The surface that this antibody Fv covered on its target, a DUF4367 domain-containing protein from Faecalibacterium, consisted mostly of β-strands, with contributions from several loops. It mixed aromatic and aliphatic side chains with many acidic ones and a few basic ones.

Target sequence: IEMQLTYQMDGEPLEQLPNGYSDHYVPDGFERDYERGYDNEISFLHAYVDANDKSIFYYVDCSVIQDYGQIETFDNEHTVYERIKVGTADATLGTNNSGGRTGYVLVWEKDGISHTIIGKISREELLRIAESIS

Starting antibody: VH: EVQLVQSGAEVKKPGESLKISCKGSGYTDDNGFTGWVRQMPGKGLEWMGIIFPFFSYIRYSPSFQGQVTISADKSITTAYLQWSSLKASDTAMYYCARNRARIGLDYWGQGTLVTVSS VL: DIVMTQTPLSSPVTLGQPASISCRSSQSLLNREGKNVLSWLQQRPGQPPRLLIYDASNRFSGVPDRFSGSGAGTDFTLKISRVEAEDVGVYYCMQGVRLPFTFGGGTKVEIK

In silico complex, binder last:
């Protein structure tokens, strides 16, 4: 059984991401992998890899909420979910300890934009990345 | 190097379920995004969706959402494509590929032919 | 969805002569980082596709230099400078700017 998050619009959707909307904090030692992801006026996925250990990575996925019934599914059997805050926004944090290294997923909606951060980085760094998105 | 090996060809009847697999190797630097592509007989390529590493995070092409299920094994780089009830129109070649989005689909599996007929 | 239109549908070519394939998109493939996110794939008969070109003009590893890509925005071209027998197959363009990713309809290259 998987956890399912559904994004629904209240009011009119944005036509595009705000100008310059992106993650603005990258933890020391991580480099952007420009060969992965996408980046356009309505969505981006930015991938990062630890310079010294390629098994350590994370990605940031942000999209203007356009599609009615957009559904994101996440593992529920090996992941513990809790509610936290990113700034003033309510967010869901999943912690997964299977596979030898702790991974996190952080998901929240703010101002008509969906945000997902997934990776094997510390909880502290994850939250710093999340709070940098504007 | 990166290799993607798919499960063997399938011959099925309408209404039957099916789950095909795509196992990646060379994953030491690959937390790769696995994409699925359909090629109907004599036709072009259709992007079906992508599964991201960790947590089974999935994005479907609108044309395939609700029609198939994409999934992955949590502990290894095996991805799956699954039908709960096959139709004759599902007859096609199905490819998995490492989906780098910007770079494109850089490494491909050998394909799994699915034939659905009575 | 971004619609990708390829021309010609079929390109019979004399061995050793050049071939040129066009791909036009319904929207610009230029992303916020200044890259034209367009790739070219080759599918030889009976084989899976393989990547030839990414970012409109960059050859993927192991691809012969007789393949070259050019273009920007909505108009892109793949050229084969001297067609060899092994180049027979169907060529597809693909955009990676916006989900869902989409392919052109394909161009069949064959020897006259």

All structures and binding effects described here were computed, and none was tested by experiment. Residues are numbered sequentially along each chain, not by an antibody numbering scheme.

In the starting model, CDR-H2 lay against the strands bearing target Tyr59, Phe74 and Ile118, while CDR-H3 and the light chain gathered around the stretch from target Tyr34 to Ile42. Each variant was made from, and compared with, the reference: the best design up to that point, initially the starting antibody.

## Variant 1

The heavy-chain I103S + light-chain E33Y change greatly decreased predicted affinity for the target. Heavy-chain Ile103 had rested against target Glu35, and light-chain Glu33 had formed a salt bridge with target Arg32. Losing either contact could have been costly, but the variant could not be placed reliably on the target, so its new contacts were unknown.

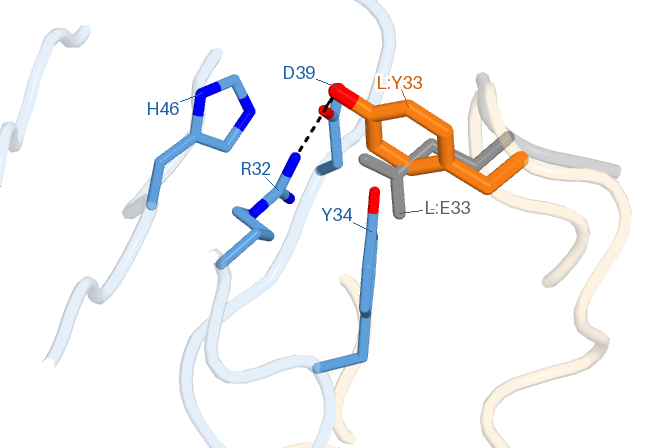
Light-chain E33Y, with the old side chain gray, the new one orange, and target Arg32, Tyr34, Asp39 and His46 blue. These views use one predicted model apiece and draw its polar contacts as dashes; the text follows the consensus of the predictions, so the two can differ.

## Variant 2

What heavy-chain I58T+A101F produced was tighter predicted binding. Ile58 had only grazed the target, whereas Thr58 hydrogen-bonded to target Thr73, including a bond between the two backbones. Ala101 had touched only target Gly37, and the larger Phe101 also reached Arg36 and Tyr38. Either the strand-like pairing or the broader packing could have helped. Both mutations entered the reference.

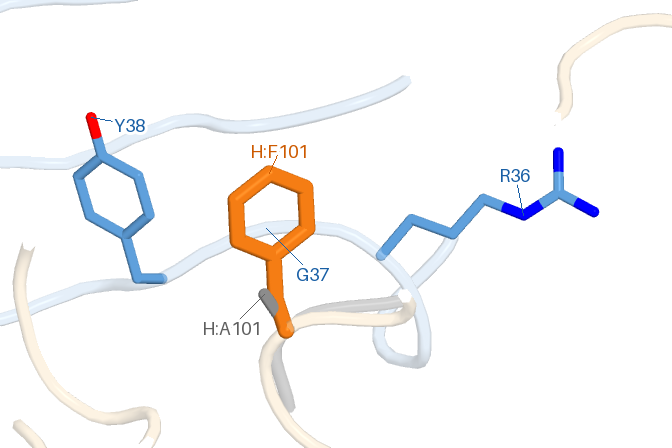
Heavy-chain A101F beside target Arg36, Gly37 and Tyr38.

## Variant 3

Calculations indicated that heavy-chain D29E was roughly neutral toward complex formation. Asp29 had formed a salt bridge with target Arg36, while the longer Glu29 lay against target Lys54 instead. That salt bridge therefore seemed dispensable or readily offset. The reference kept Asp29.

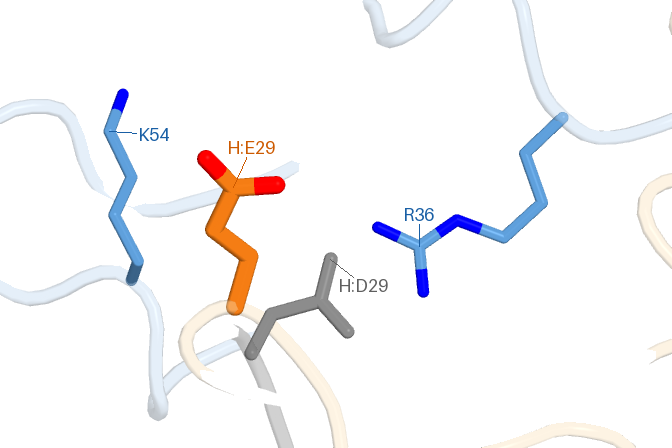
Heavy-chain D29E with target Arg36 and Lys54.

## Variant 4

Within the heavy chain, G32Y+F54E increased predicted affinity. Gly32 had made no lasting contact, and Tyr32 only brushed target Tyr59. Phe54 had covered target Phe57, Ile118, Gly119 and Lys120, of which Glu54 retained Ile118. Elsewhere, heavy-chain Asn31 gained a hydrogen bond to target Tyr59, and heavy-chain Arg59 a salt bridge to target Glu72. An acid near Lys120 was chemically reasonable, but the benefit may have been indirect and could not be assigned to one mutation. Both were carried forward.

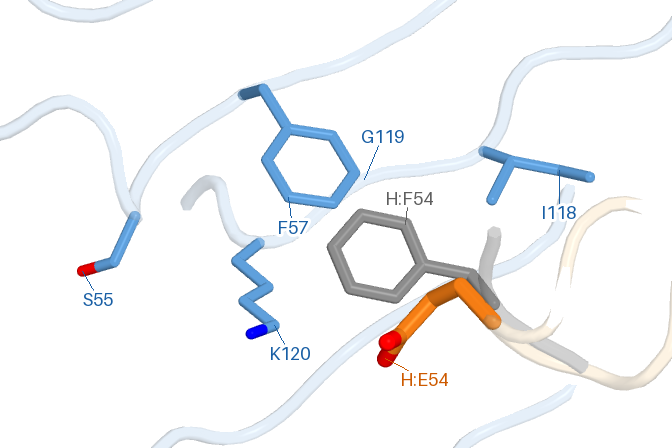
Heavy-chain F54E among target Phe57, Ile118, Gly119 and Lys120.

## Variant 5

Light-chain R32L+G96L left predicted binding about the same. Light-chain Arg32 had held target Asp39 through a salt bridge and a backbone hydrogen bond, whereas Leu32 merely leaned on it. Leu96, like Gly96, hardly reached target Tyr38, although light-chain Phe101 gained contact there. The lost polar bonds may have been worth little, or the new packing may have compensated. Neither mutation was retained.

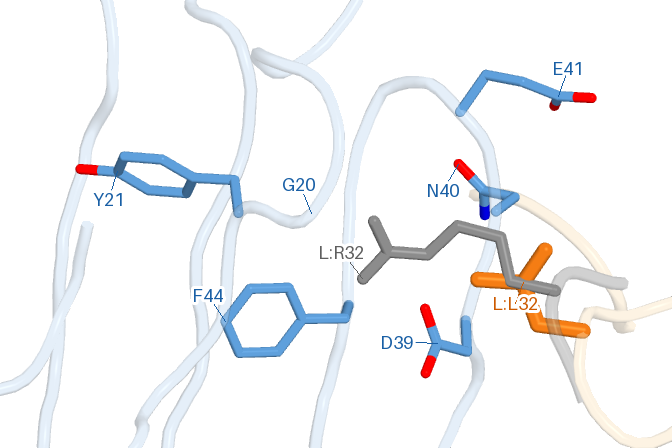
Light-chain R32L near target Tyr21, Asp39, Asn40 and Glu41.

## Variant 6

In the calculations, heavy-chain F101Y disfavored complex formation. Tyr101 preserved the phenylalanine's contacts with target Gly37, Tyr38 and Leu45 and added Arg36, so local packing did not explain the decline. The hydroxyl may have been costly to bury, or may have shifted the antibody, since heavy-chain Thr58 and Gln65 both lost hydrogen bonding. Phe101 stayed.

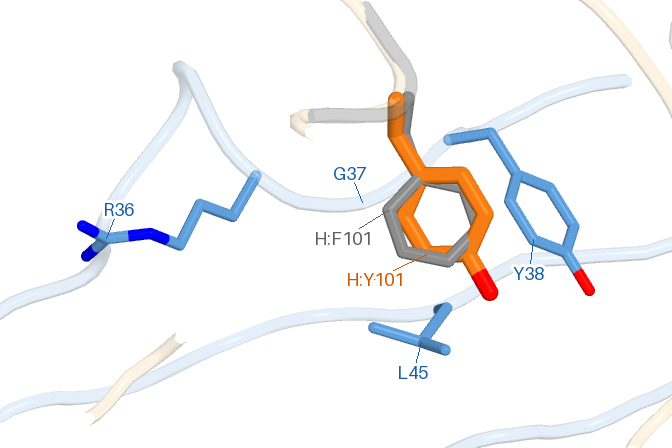
Heavy-chain F101Y with target Arg36, Gly37, Tyr38 and Leu45.

## Variant 7

The heavy-chain S56R change increased modelled affinity. Ser56 had simply touched target Asp75. Arg56 kept that contact and formed salt bridges with both Asp75 and Glu77. A long, positively charged side chain could span these neighboring acids as serine could not, which probably accounted for the gain. Arg56 joined the reference.

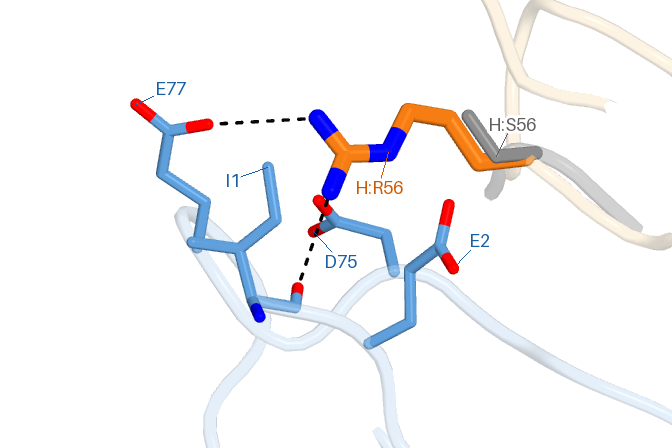
Heavy-chain S56R near target Glu2, Asp75 and Glu77.

## Variant 8

What heavy-chain R56V + light-chain R98N produced was much weaker predicted binding. Heavy-chain Val56 still touched target Asp75 but could not form the salt bridges to Asp75 and Glu77. Light-chain Asn98 exchanged a salt bridge with target Glu41 for hydrogen bonds to Asn40 and Ser43. These neutral bonds apparently did not make up for removing positive charge from two acidic sites, and both arginines stayed.

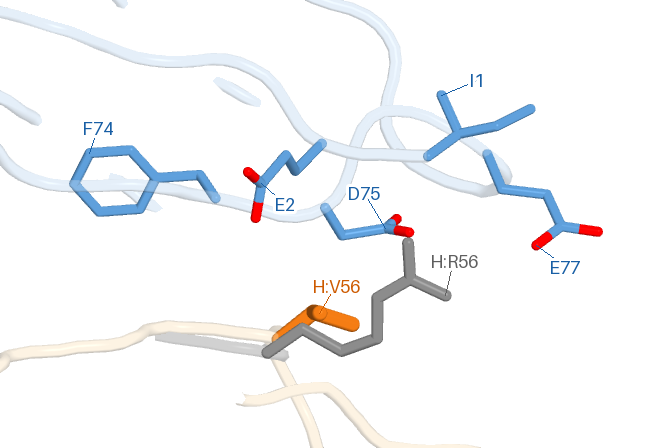
Heavy-chain R56V near target Phe74, Asp75 and Glu77.

## Variant 9

Calculations indicated that heavy-chain F101V + light-chain E33F strongly disfavored complex formation. The shorter heavy-chain Val101 no longer reached target Leu45. Light-chain Phe33 lay against target Arg32, Tyr34 and Asp39, but lacked the glutamate's salt bridge to that arginine. Reduced hydrophobic reach and lost charge pairing were both plausible causes, and the pair was set aside.

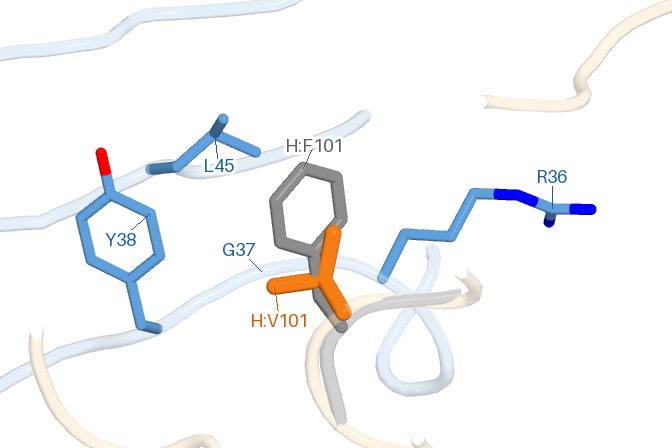
Heavy-chain F101V with target Arg36, Gly37, Tyr38 and Leu45.

## Variant 10

Within the heavy chain, F55L decreased predicted affinity. Both residues made a backbone hydrogen bond with target Asp75 and touched Ile118, but Leu55 contacted target Asn96 and Tyr104 in place of Gly103 and Gly119. Glycines leave the face of a strand exposed, and a flat ring probably covered that patch better than a branched side chain did. Phe55 remained.

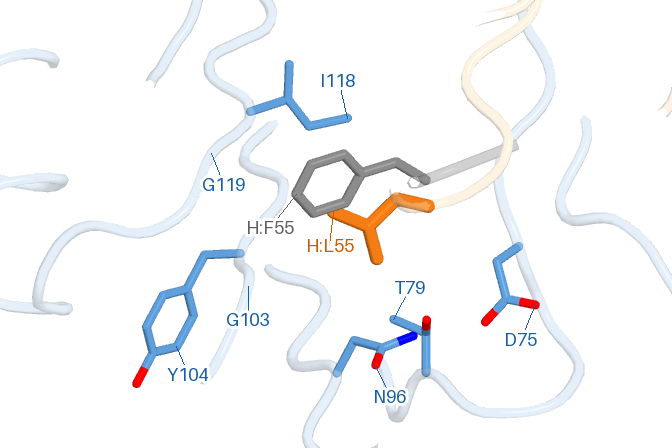
Heavy-chain F55L among target Asp75, Asn96, Gly103, Tyr104, Ile118 and Gly119.

## Variant 11

Heavy-chain E54N produced weaker predicted binding. In the reference as it then stood, Glu54 formed a salt bridge with target Lys120. The shorter, neutral Asn54 lost it and rested on target Phe57, while the hydrogen bonds of heavy-chain Asn31 rearranged. This single mutation suggested that negative charge was useful at position 54, and Glu54 was kept.

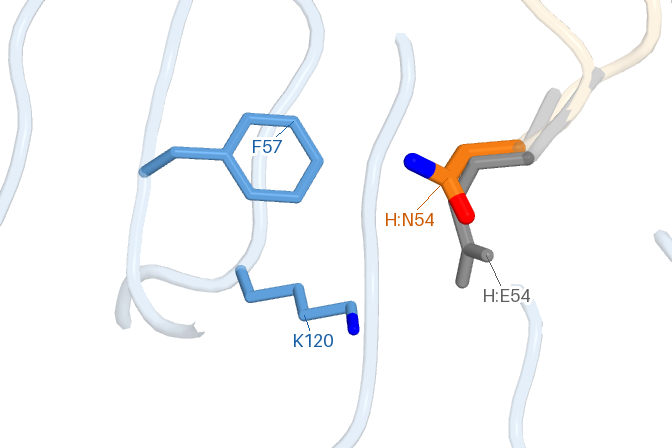
Heavy-chain E54N with target Phe57 and Lys120.

## Variant 12

According to the calculations, heavy-chain R56M disfavored complex formation. Met56 maintained contact with target Asp75, but the salt bridges to Asp75 and Glu77 disappeared. Methionine is long and flexible like arginine, so reach alone appeared insufficient. Together with the serine and valine results, this pointed to charge as the useful property. The reference retained Arg56.

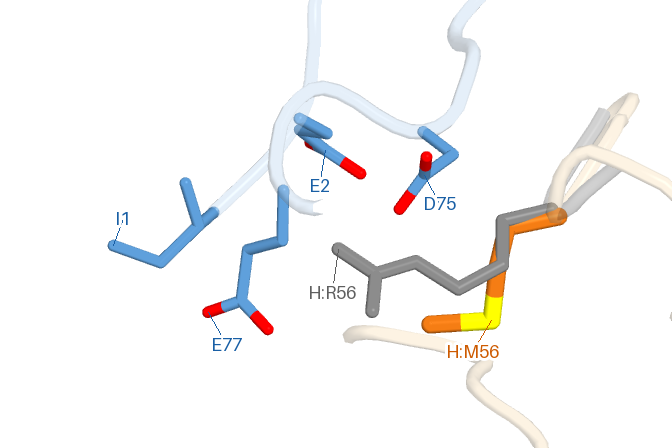
Heavy-chain R56M near target Glu2, Asp75 and Glu77.

## Variant 13

The heavy-chain Y57R + light-chain R32Y change lowered computed affinity. Heavy-chain Tyr57 had hydrogen-bonded to target Asp61 while lying against Glu72, Phe74 and Ile118, and Arg57 formed salt bridges with both acids. Light-chain Tyr32 kept the backbone bond to target Asp39 but lost the salt bridge. The contacts offered no clear explanation, although heavy-chain Arg59 already paired with Asp61 and Glu72, so another arginine may have crowded the site with positive charge. Neither mutation was adopted.

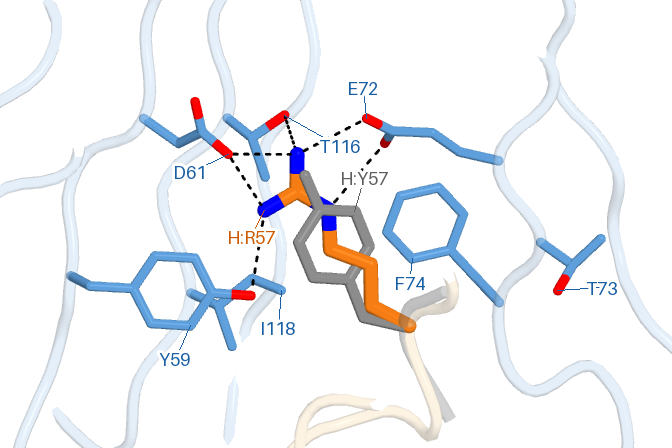
Heavy-chain Y57R among target Tyr59, Asp61, Glu72, Phe74 and Ile118.

## Variant 14

What heavy-chain N31G+F55Y produced was weaker modelled binding. Gly31 made backbone hydrogen bonds to target Arg36 and Tyr59, but lacked the asparagine's side-chain bonds and its packing against Arg36, Phe57 and Tyr59. Tyr55 kept the backbone bond to target Asp75 and traded contact with Gly119 for Val105. Heavy-chain Glu54 also lost its packing against target Lys120. Either mutation could have been responsible, and both were dropped.

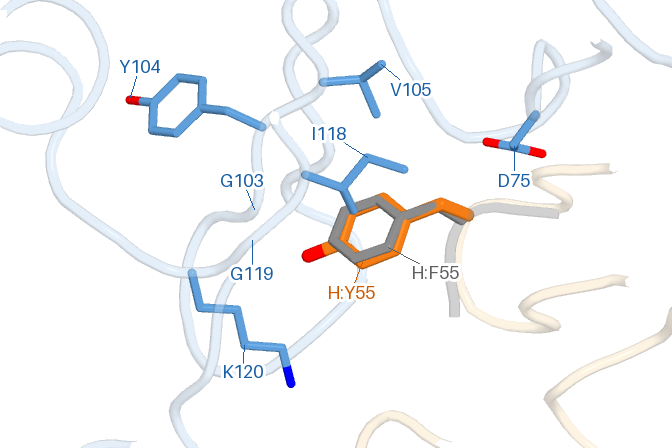
Heavy-chain F55Y with target Asp75, Gly103, Val105, Ile118 and Gly119.

## Variant 15

Calculations indicated that heavy-chain T58I+R100H strongly disfavored complex formation. Thr58 had hydrogen-bonded to target Thr73, and restoring isoleucine removed its hydroxyl. Arg100, although close to the like-charged target Arg36, had formed a salt bridge with Glu35 that a shorter, mostly neutral histidine was unlikely to reproduce. No dependable model of this complex emerged, so these explanations rested on the old contacts alone. The reference was unchanged.

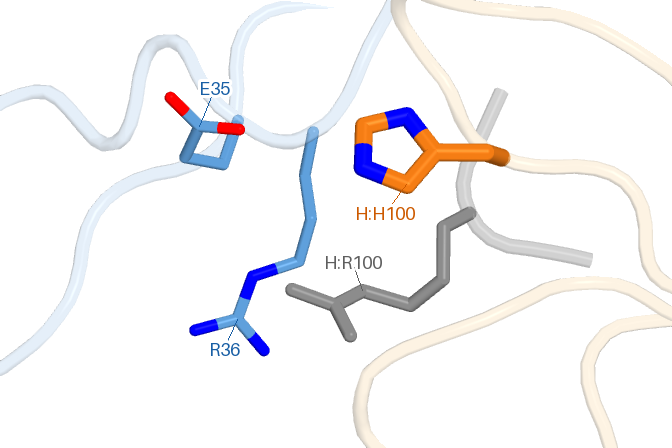
Heavy-chain R100H beside target Glu35 and Arg36.

## Variant 16

Within the light chain, G96Y decreased predicted affinity. Gly96 had only skimmed target Tyr38, and Tyr96 found no consistent target contact, so direct interactions did not explain the result. The bulky ring may have disturbed neighboring antibody loops, as heavy-chain Asn31 lost its hold on target Tyr59 and heavy-chain Phe52 left target Ile118. Gly96 stayed.

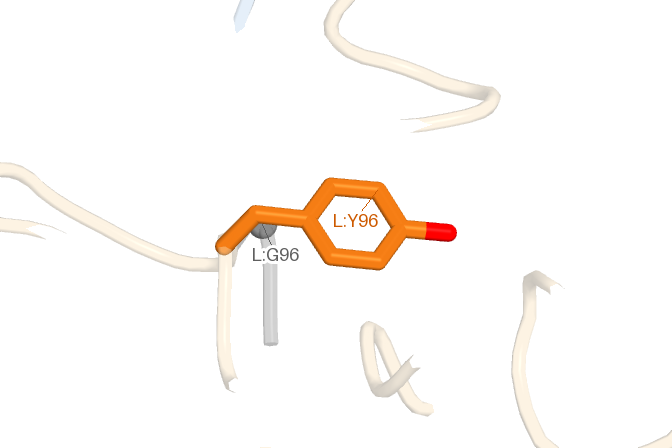
Light-chain G96Y, with no target residue near enough to be drawn.

## Variant 17

Heavy-chain N31L+F55Y gave weaker predicted binding. Leu31 preserved the backbone bond to target Arg36 and packed against Arg36 and Phe57, but lost the side-chain hydrogen bonds and the contact with Tyr59. Tyr55 touched target Asn96 and Val105 instead of Gly103 and Gly119, and heavy-chain Glu54 again lost its packing against target Lys120. F55Y was a plausible common cause here and in variant 14, but it was never tried with Asn31 intact. Neither mutation was kept.

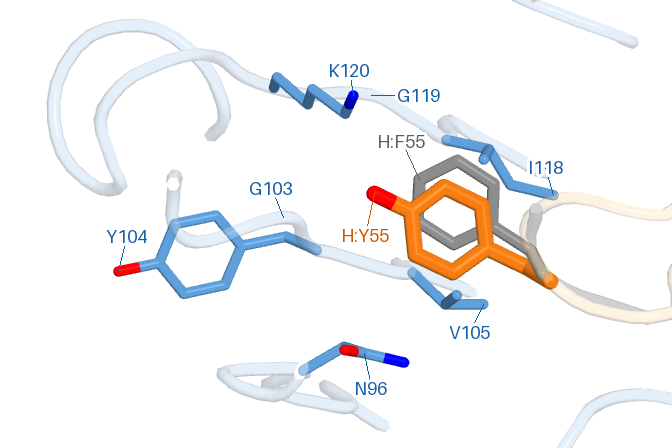
Heavy-chain F55Y with target Asn96, Gly103, Val105, Ile118 and Lys120.

## What the predictions favored

The best design overall was variant 7, which carried heavy-chain G32Y+F54E+S56R+I58T+A101F and the original light chain. Its predicted binding was far better than that of the starting antibody, and its interface was modelled with confidence.

Final antibody: VH: EVQLVQSGAEVKKPGESLKISCKGSGYTDDNYFTGWVRQMPGKGLEWMGIIFPEFRYTRYSPSFQGQVTISADKSITTAYLQWSSLKASDTAMYYCARNRFRIGLDYWGQGTLVTVSS VL: DIVMTQTPLSSPVTLGQPASISCRSSQSLLNREGKNVLSWLQQRPGQPPRLLIYDASNRFSGVPDRFSGSGAGTDFTLKISRVEAEDVGVYYCMQGVRLPFTFGGGTKVEIK

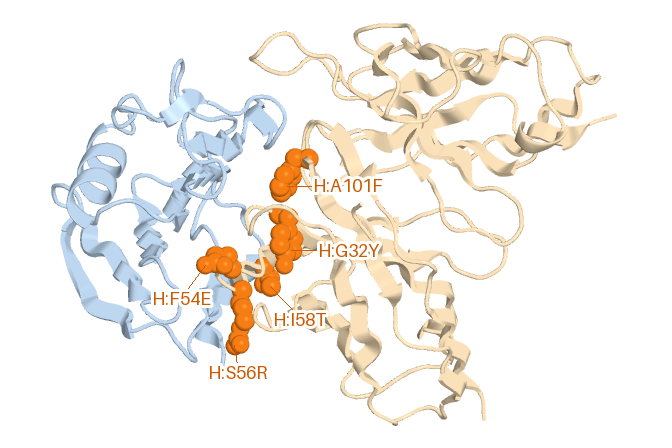
The whole final complex, with the target pale blue, the antibody pale orange, and side chains that differ from the start shown as orange spheres.

The predictions favored an interface carried mainly by the heavy chain, with charges matched to each patch of the target. The clearest preference was for arginine at heavy-chain position 56, facing target Asp75 and Glu77. Glutamate at position 54 suited target Lys120 better than asparagine did. Phenylalanine was preferred to leucine at heavy-chain position 55, over target Gly103, Ile118 and Gly119, and to tyrosine at position 101, against target Gly37, Tyr38 and Leu45.

Other preferences came from paired mutations and were less certain. In the heavy chain, they included hydrogen-bonding side chains at Asn31, Tyr57 and Thr58, along with basic Arg100 and nonpolar Ile103 beside target Glu35. In the light chain, Glu33 and Arg98 supplied opposite charges for target Arg32 and Glu41, respectively. Heavy-chain position 29 and light-chain position 32 each tolerated a substitution.

The predictions argued against neutralizing heavy-chain positions 54 and 56, shrinking either phenylalanine or giving it a hydroxyl, and placing tyrosine at light-chain position 96. Extra contacts alone did not ensure better predicted binding: the favored side chains matched their part of the target in both charge and shape.